The target is a co-chaperone DjlA N-terminal domain-containing protein from an unclassified Bacteroidota bacterium, possibly just one domain of it: MNLIKLTSTHYFGFLYLAFAHLTDGIYTREEQLTIWKLIKNWTGSEITKGEFAHVMDEVMEWYKHTMDQEDFEEEVFDIARRINEYVWFDKEKRIESLKNLKTIALADNRYIKNEKIWIKKIAQIWEIDLRALKNILTE

The starting binder is a 79-residue minibinder: NEDEDEAELSSKEGKRDLRRARFLLSLVIKRVKEAFPGASREELVRLVLPELEATLALNGFSPAIIRRVLREFREKAAQ

Backbone model:
């Protein structure tokens, strides 16, 4: 068997999935396509649709393993911190990723209770200034 | 030693890493069961242990994390 390796695609996949509105542990086709489109260009080389699907199967298992645990919110923020350790994750990418989180959160035309608060906290973790954050949150 | 392990495992980073290593344990178990659906409990333990150790090492977990997760799996399997 090939060994499992957690990659930047896993971390971004988990982060973006955490903002998806899951009802039965299955996220919507629109959210799946959005996540794939956002990740395929960032992982150091172009990821194929098949490779992404495999990673997202593992990410879904990770999400299911974590979602019922009391430390789920802390895991989301810890993943944001891990993403920030990548040298290539510069300010422009941080801002683009925050916009992506907003887009995913609003895919069904409403915020879930804590998603706006989570975006603000992640912006703090990624050291994004108040002006840039205001622009993201207003449009 | 055990005292040094417990200090590391109690840290904020240690707790974070332990969560992720435990997830990887669950995924390795799932994959071994899928690959060997007729395997006995004893066979599953024998197959999972080396795969889990290699997986955790590949993902950069410390020896303290690896020792703890392997021990947790052995204890659970003994139940």

The site combines the target's N-terminal loop, Met1 to Leu6, with a mostly helical surface bearing Trp62, His65 and the acidic Glu58, Glu61, Asp71, Glu75 and Asp78. The binder's second helix lies across this site, and its third meets the loop. None of these binders has been made or tested, so every structure and binding effect is a prediction.

The first trial puts alanine in place of Leu24, in the binder's second helix, and the predicted loss is large. The leucine rests against the target's Ile4 and Leu6, whereas the alanine version yields no reliable bound structure. A methyl group is probably too short to fill this hydrophobic space.

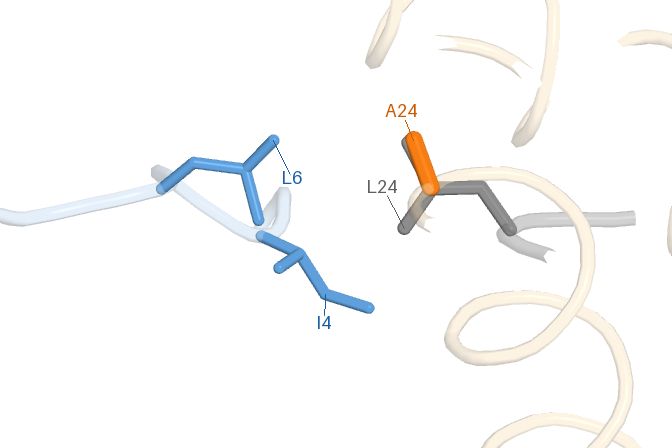
Alanine (orange) in place of Leu24 (gray), with the target's Ile4 and Leu6 in blue. Here and below, any dashes link polar atoms that lie close in one sampled model; some don't hold up in repeat predictions, and the text doesn't count them.

Next door, isoleucine in place of Phe23 comes out behind the starting design in the prediction. The ring lies against the target's Glu61, Trp62 and His65. Isoleucine keeps only Trp62, although the binder's Ser26 now meets His65. A side chain that branches close to the backbone may fit this spot poorly.

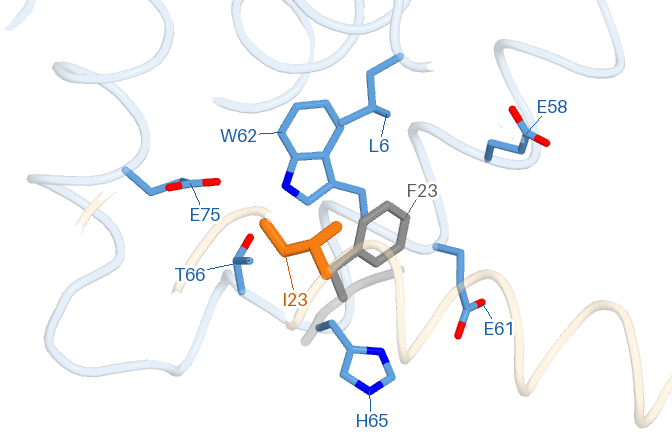
Isoleucine in place of Phe23, near the target's Glu61, Trp62 and His65.

Phenylalanine in place of Ser26, a turn further along, also brings a predicted loss. Serine just grazes the target's His65, while the new ring settles on Glu61. The binder's Phe23 gains Leu6 but loses Glu61 and His65, and its Arg20 leaves Trp62. The added bulk seems to disturb its neighbors.

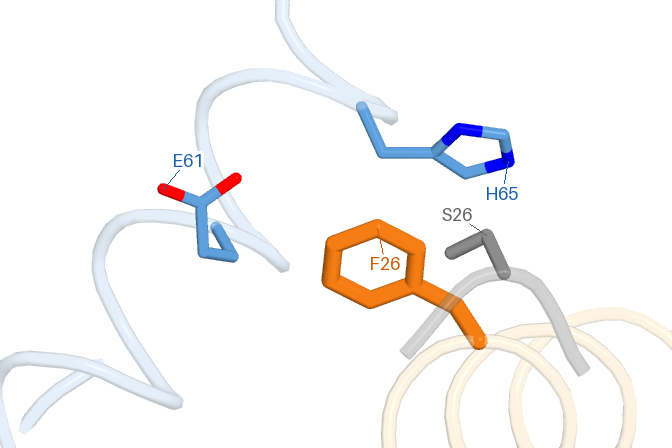
Phenylalanine in place of Ser26, with the target's Glu61 and His65.

With glutamine in place of Arg16, earlier in the same helix, the predicted effect is negative. Both side chains lie against the target's Asp78, and glutamine even adds a hydrogen bond to it. That bond may not repay the removal of a positive charge beside an acidic surface.

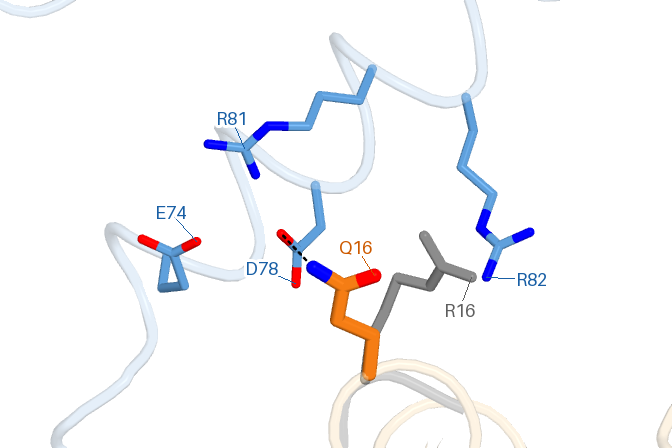
Glutamine in place of Arg16, near the target's Glu74 and Asp78.

Histidine in place of Arg20 falls behind in the prediction. It preserves the contact with the target's Trp62, but the salt bridge to Glu75 becomes a hydrogen bond. Although the binder's Arg16 picks up a salt bridge to the target's Glu85, the shorter, mostly neutral histidine appears to be a poorer partner for Glu75.

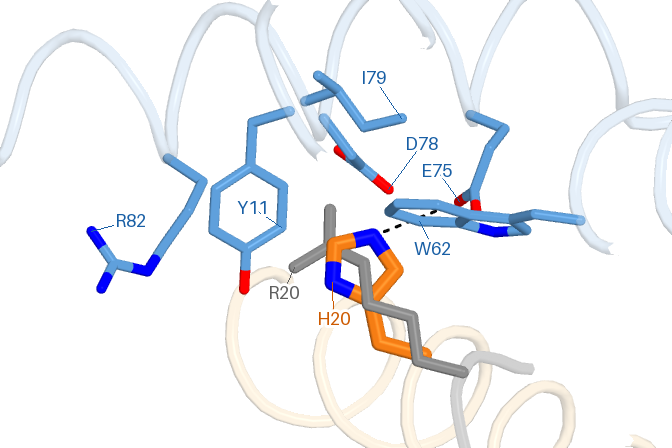
Histidine in place of Arg20, near the target's Trp62 and Glu75.

A predicted loss also follows from isoleucine in place of Lys30. Either residue leans on the target's Glu61, so the contacts do little to explain it. Plausibly, a flexible, positive side chain suits that carboxylate better than a hydrocarbon does.

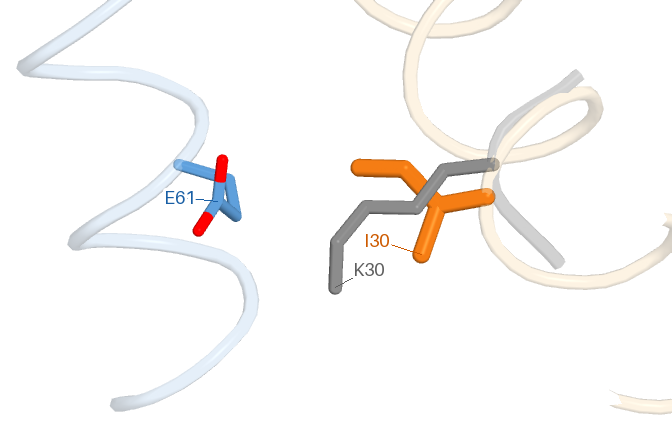
Isoleucine in place of Lys30, beside the target's Glu61.

Arginine in place of Lys12, toward the start of the second helix, comes out ahead in the prediction. Lysine only brushes the target's Glu74, but arginine forms a salt bridge with Asp78. Its longer reach and broad guanidinium group probably allow this pairing, which seems to outweigh repulsion from the target's nearby Arg81. The Arg12 design becomes the running best.

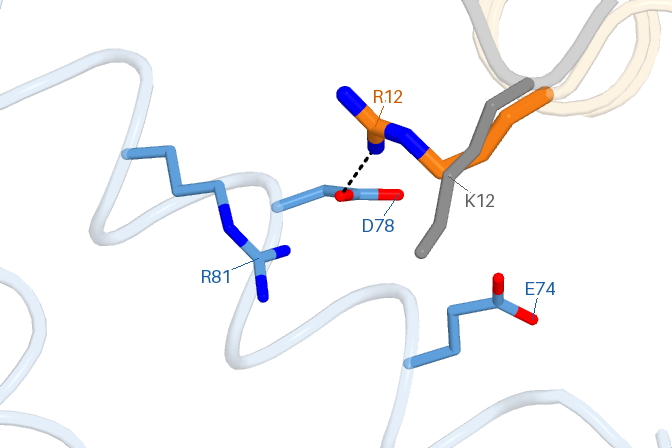
Arginine in place of Lys12, with the target's Glu74, Asp78 and Arg81.

In the third helix, arginine in place of Leu47 leaves the prediction essentially level with the running best. Neither residue makes lasting contact with the target, so the added charge has no partner there. A salt bridge seen in the running best, from the binder's Arg31 to the target's Glu58, disappears at no evident cost. Leu47 stays.

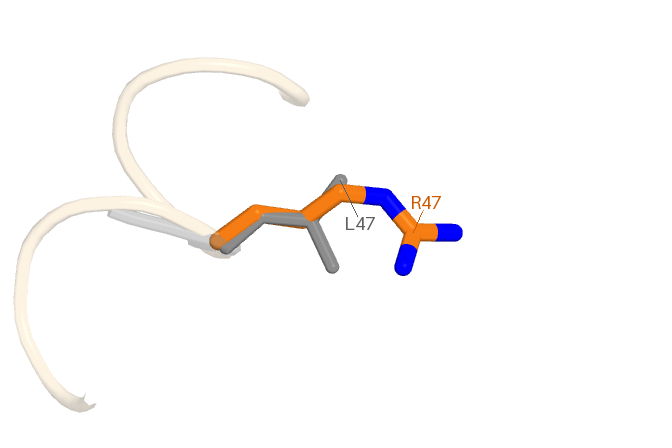
Arginine in place of Leu47, with no target residue close enough to show.

Back on the second helix, lysine in place of Arg19 has a negative predicted effect. The arginine bridges the target's Asp71, Glu75 and Asp78. Lysine still pairs with Asp71 and Glu75 but misses Asp78, and the binder's Leu27 slips off the target's Glu58. A compact amine apparently cannot span this cluster as guanidinium does.

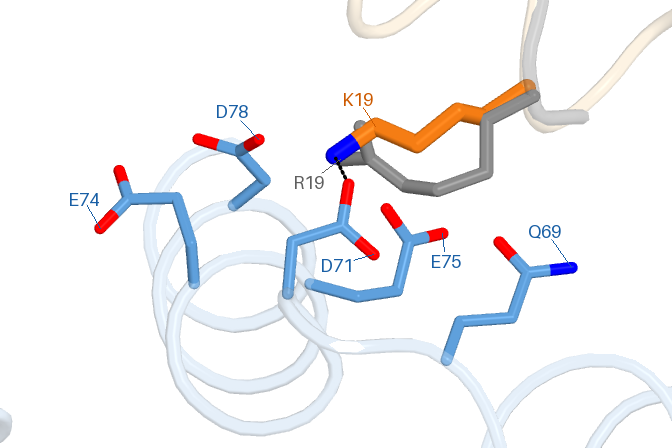
Lysine in place of Arg19, near the target's Asp71, Glu75 and Asp78.

Glutamine in place of Arg19 comes out far behind in the prediction. All the salt bridges at this position vanish, leaving a hydrogen bond to the target's Gln69. Together with the lysine trial, this suggests that charge matters greatly here and that arginine's shape adds to it.

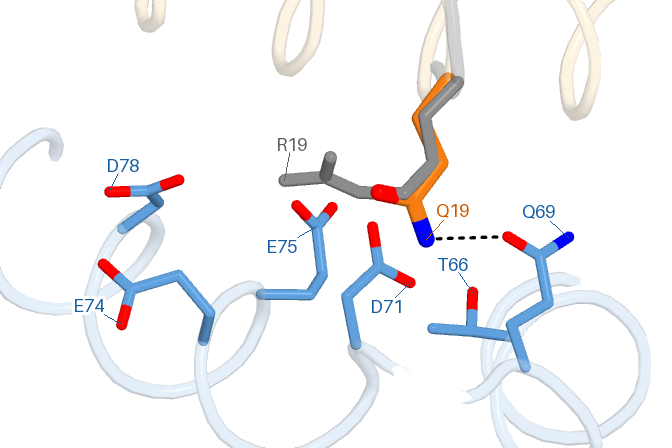
Glutamine in place of Arg19, near the target's Gln69, Asp71, Glu75 and Asp78.

Alanine in place of Phe23 gives a predicted gain. It still touches the target's Trp62 and His65, though it gives up Glu61, and the binder's Lys30 loses a salt bridge it had formed with that glutamate. Fewer contacts hardly explain an improvement. Perhaps a methyl group lets the helix seat more comfortably than either the ring or the branched isoleucine does. Ala23 joins Arg12 in the running best.

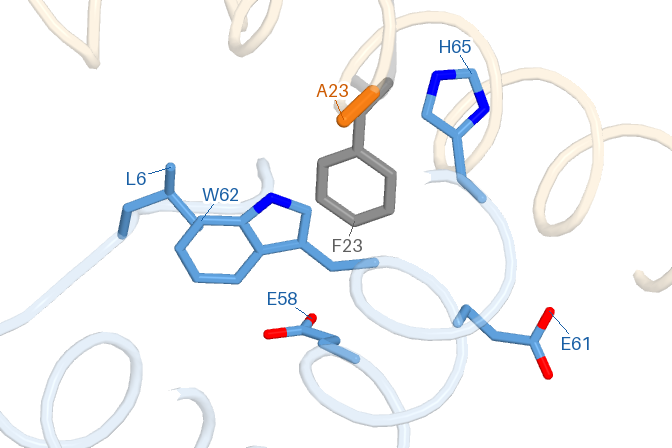
Alanine in place of Phe23, near the target's Glu61, Trp62 and His65.

The prediction barely moves with alanine in place of Glu34, late in the second helix. Neither side chain has a regular partner on the target. The binder's Lys30 regains its salt bridge to the target's Glu61, but with no clear benefit, so Glu34 is retained.

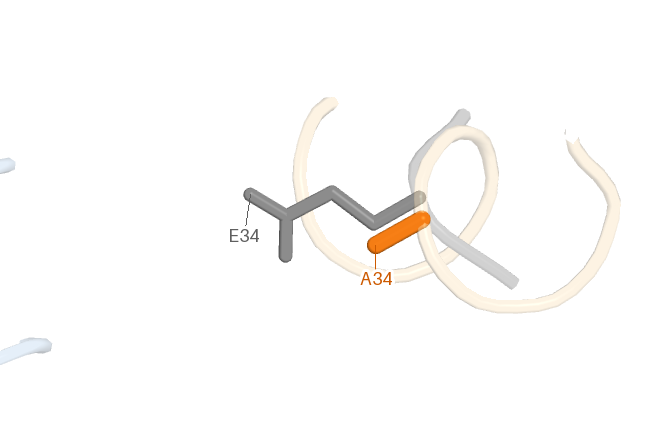
Alanine in place of Glu34, with no target residue within drawing range.

Serine in place of Ala23 produces a large predicted loss. It keeps the target's Trp62 but, like isoleucine earlier, lets go of His65, and the binder's Leu24 parts from Ile4. A hydroxyl may be costly to bury against these rings, and serine favors a helix less than alanine does. Small size alone is evidently not enough.

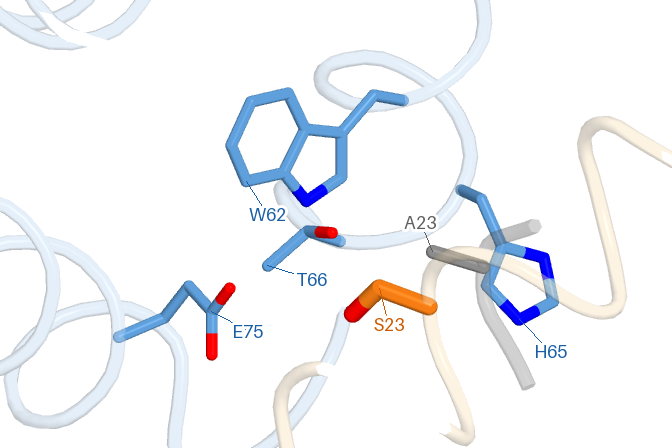
Serine in place of Ala23, near the target's Trp62 and His65.

For glutamine in place of Arg31, the predicted effect is about neutral. Glutamine preserves the hydrogen bond to the backbone of the target's Asn2, while trading the Ile4 contact and the Glu58 salt bridge for contact with Met1. The binder's Val32 also meets Met1, and its Glu51 meets Leu3. These exchanges seem to cancel, and the running best keeps Arg31.

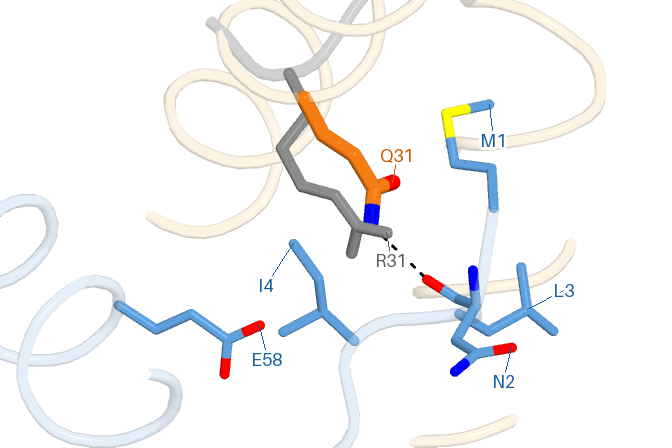
Glutamine in place of Arg31, with the target's Met1, Asn2, Ile4 and Glu58.

Leucine in place of Thr55, on the third helix, lands far behind in the prediction. Threonine sits against the target's Ile4, but with leucine the binder finds no dependable placement. The larger side chain probably crowds Ile4, which the binder's Leu24 and Leu27 also touch.

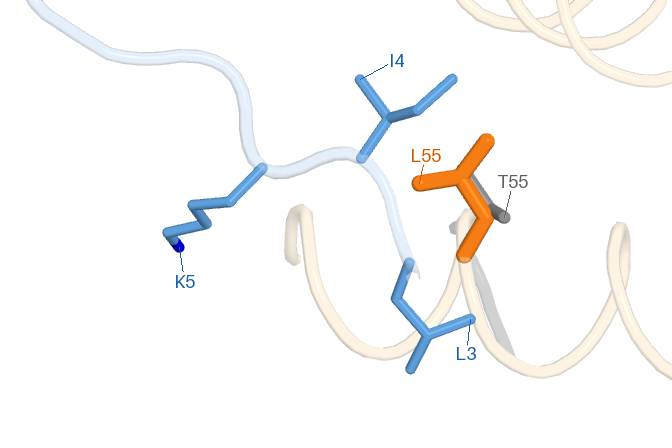
Leucine in place of Thr55, beside the target's Leu3, Ile4 and Lys5.

One residue earlier, arginine in place of Ala54 brings neither a clear predicted gain nor a loss. Both residues touch the target's Leu3. This position seems open enough for a long side chain, but the charge finds no partner, and the mutation is not carried forward.

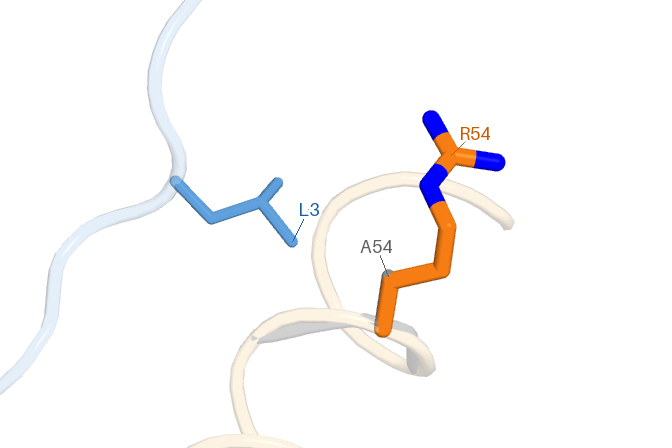
Arginine in place of Ala54, beside the target's Leu3.

Glutamate in place of Arg12 has a strongly negative predicted effect. The salt bridge to the target's Asp78 is gone, no stable contact replaces it, and the binder's Arg20 loses Trp62. Repulsion from the target's Glu74 and Asp78 likely outweighs any attraction to its Arg81.

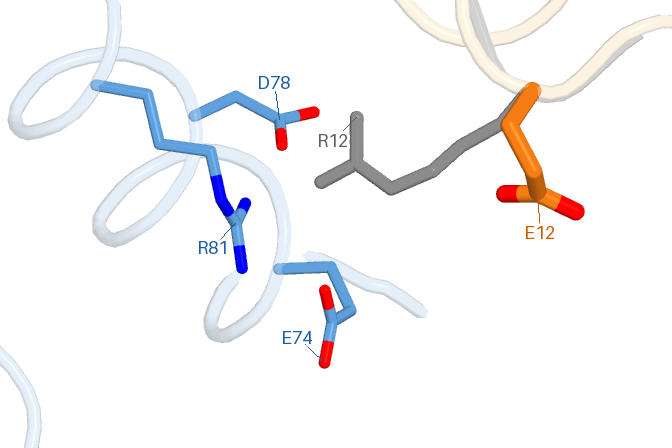
Glutamate in place of Arg12, with the target's Glu74, Asp78 and Arg81.

Leucine in place of Arg12 is a predicted loss too, though a smaller one. It also forfeits the salt bridge to the target's Asp78 and makes no lasting contact of its own. The comparison suggests that removing the bridge has one cost and introducing a negative charge adds another.

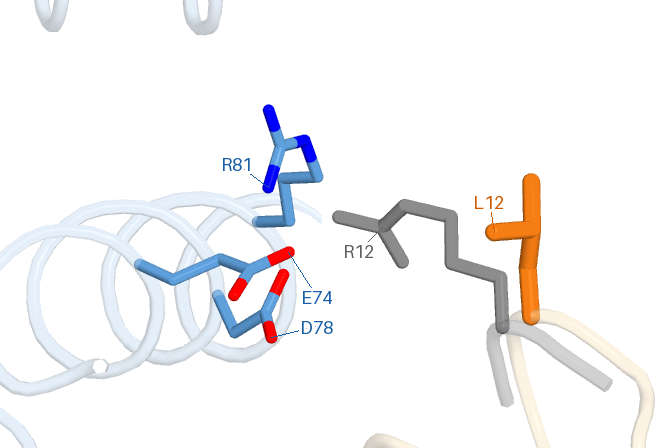
Leucine in place of Arg12, with the target's Glu74, Asp78 and Arg81.

Aspartate in place of Asn59, on the third helix, comes out behind in the prediction. Asparagine lies against the target's Lys5 and hydrogen-bonds to the backbone of Ile4 and Leu6. Aspartate touches Lys5 and Leu6 and retains the Leu6 bond, but loses the one to Ile4. The likely reason is that an amide can both donate and accept hydrogen bonds, while a carboxylate only accepts.

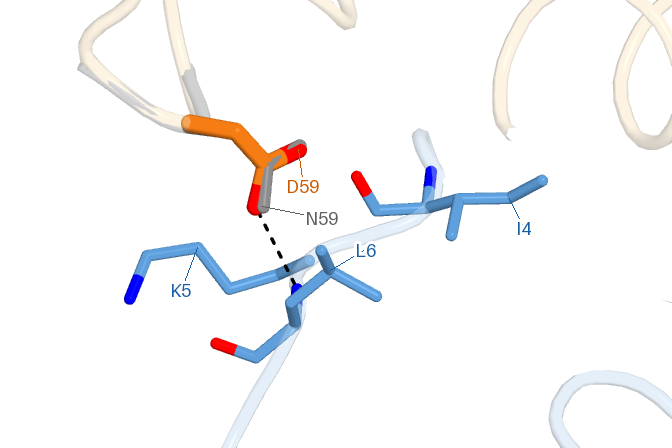
Aspartate in place of Asn59, with the target's Ile4, Lys5 and Leu6.

The best design overall carries arginine in place of Lys12 and alanine in place of Phe23. It comes out ahead of the start in the prediction, with a confidently modelled interface: NEDEDEAELSSREGKRDLRRARALLSLVIKRVKEAFPGASREELVRLVLPELEATLALNGFSPAIIRRVLREFREKAAQ

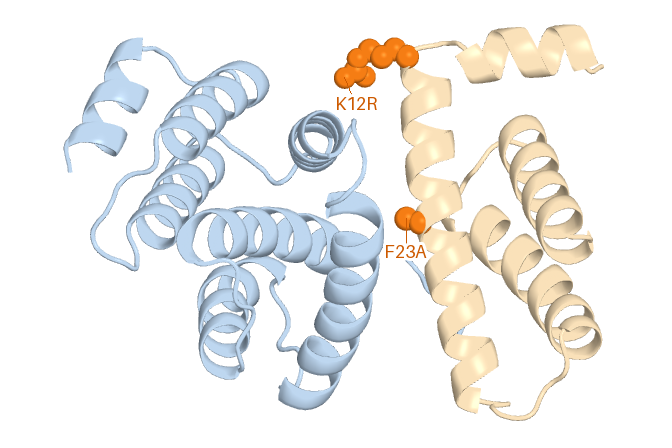
The final complex, with the target pale blue, the binder pale orange, and the binder's Arg12 and Ala23 side chains as orange spheres.

Against this target, the predictions favor arginines at binder positions 12, 16, 19 and 20, facing the target's acidic patch of Asp71, Glu75 and Asp78. Neutral replacements lose ground at each, lysine falls short at 12 and 19, and an acid at 12 is especially costly. Beside the target's Trp62 and His65, they favor small, nonpolar alanine at binder position 23 over a bulky or polar residue. They also prefer serine to an aromatic ring at 26, and lysine to isoleucine at 30, next to the target's Glu61.

At the target's N-terminal loop, the predictions favor a close fit around Ile4 and Leu6: a full-sized hydrophobic leucine at binder position 24, compact threonine at 55, and an asparagine amide at 59 to bond with the backbone. Shrinking 24, enlarging 55 or making 59 acidic is best avoided. The binder's Leu27 and Leu58 also line the interface but remain untested, while positions 31, 34, 47 and 54 accept the mutations tried with little predicted change.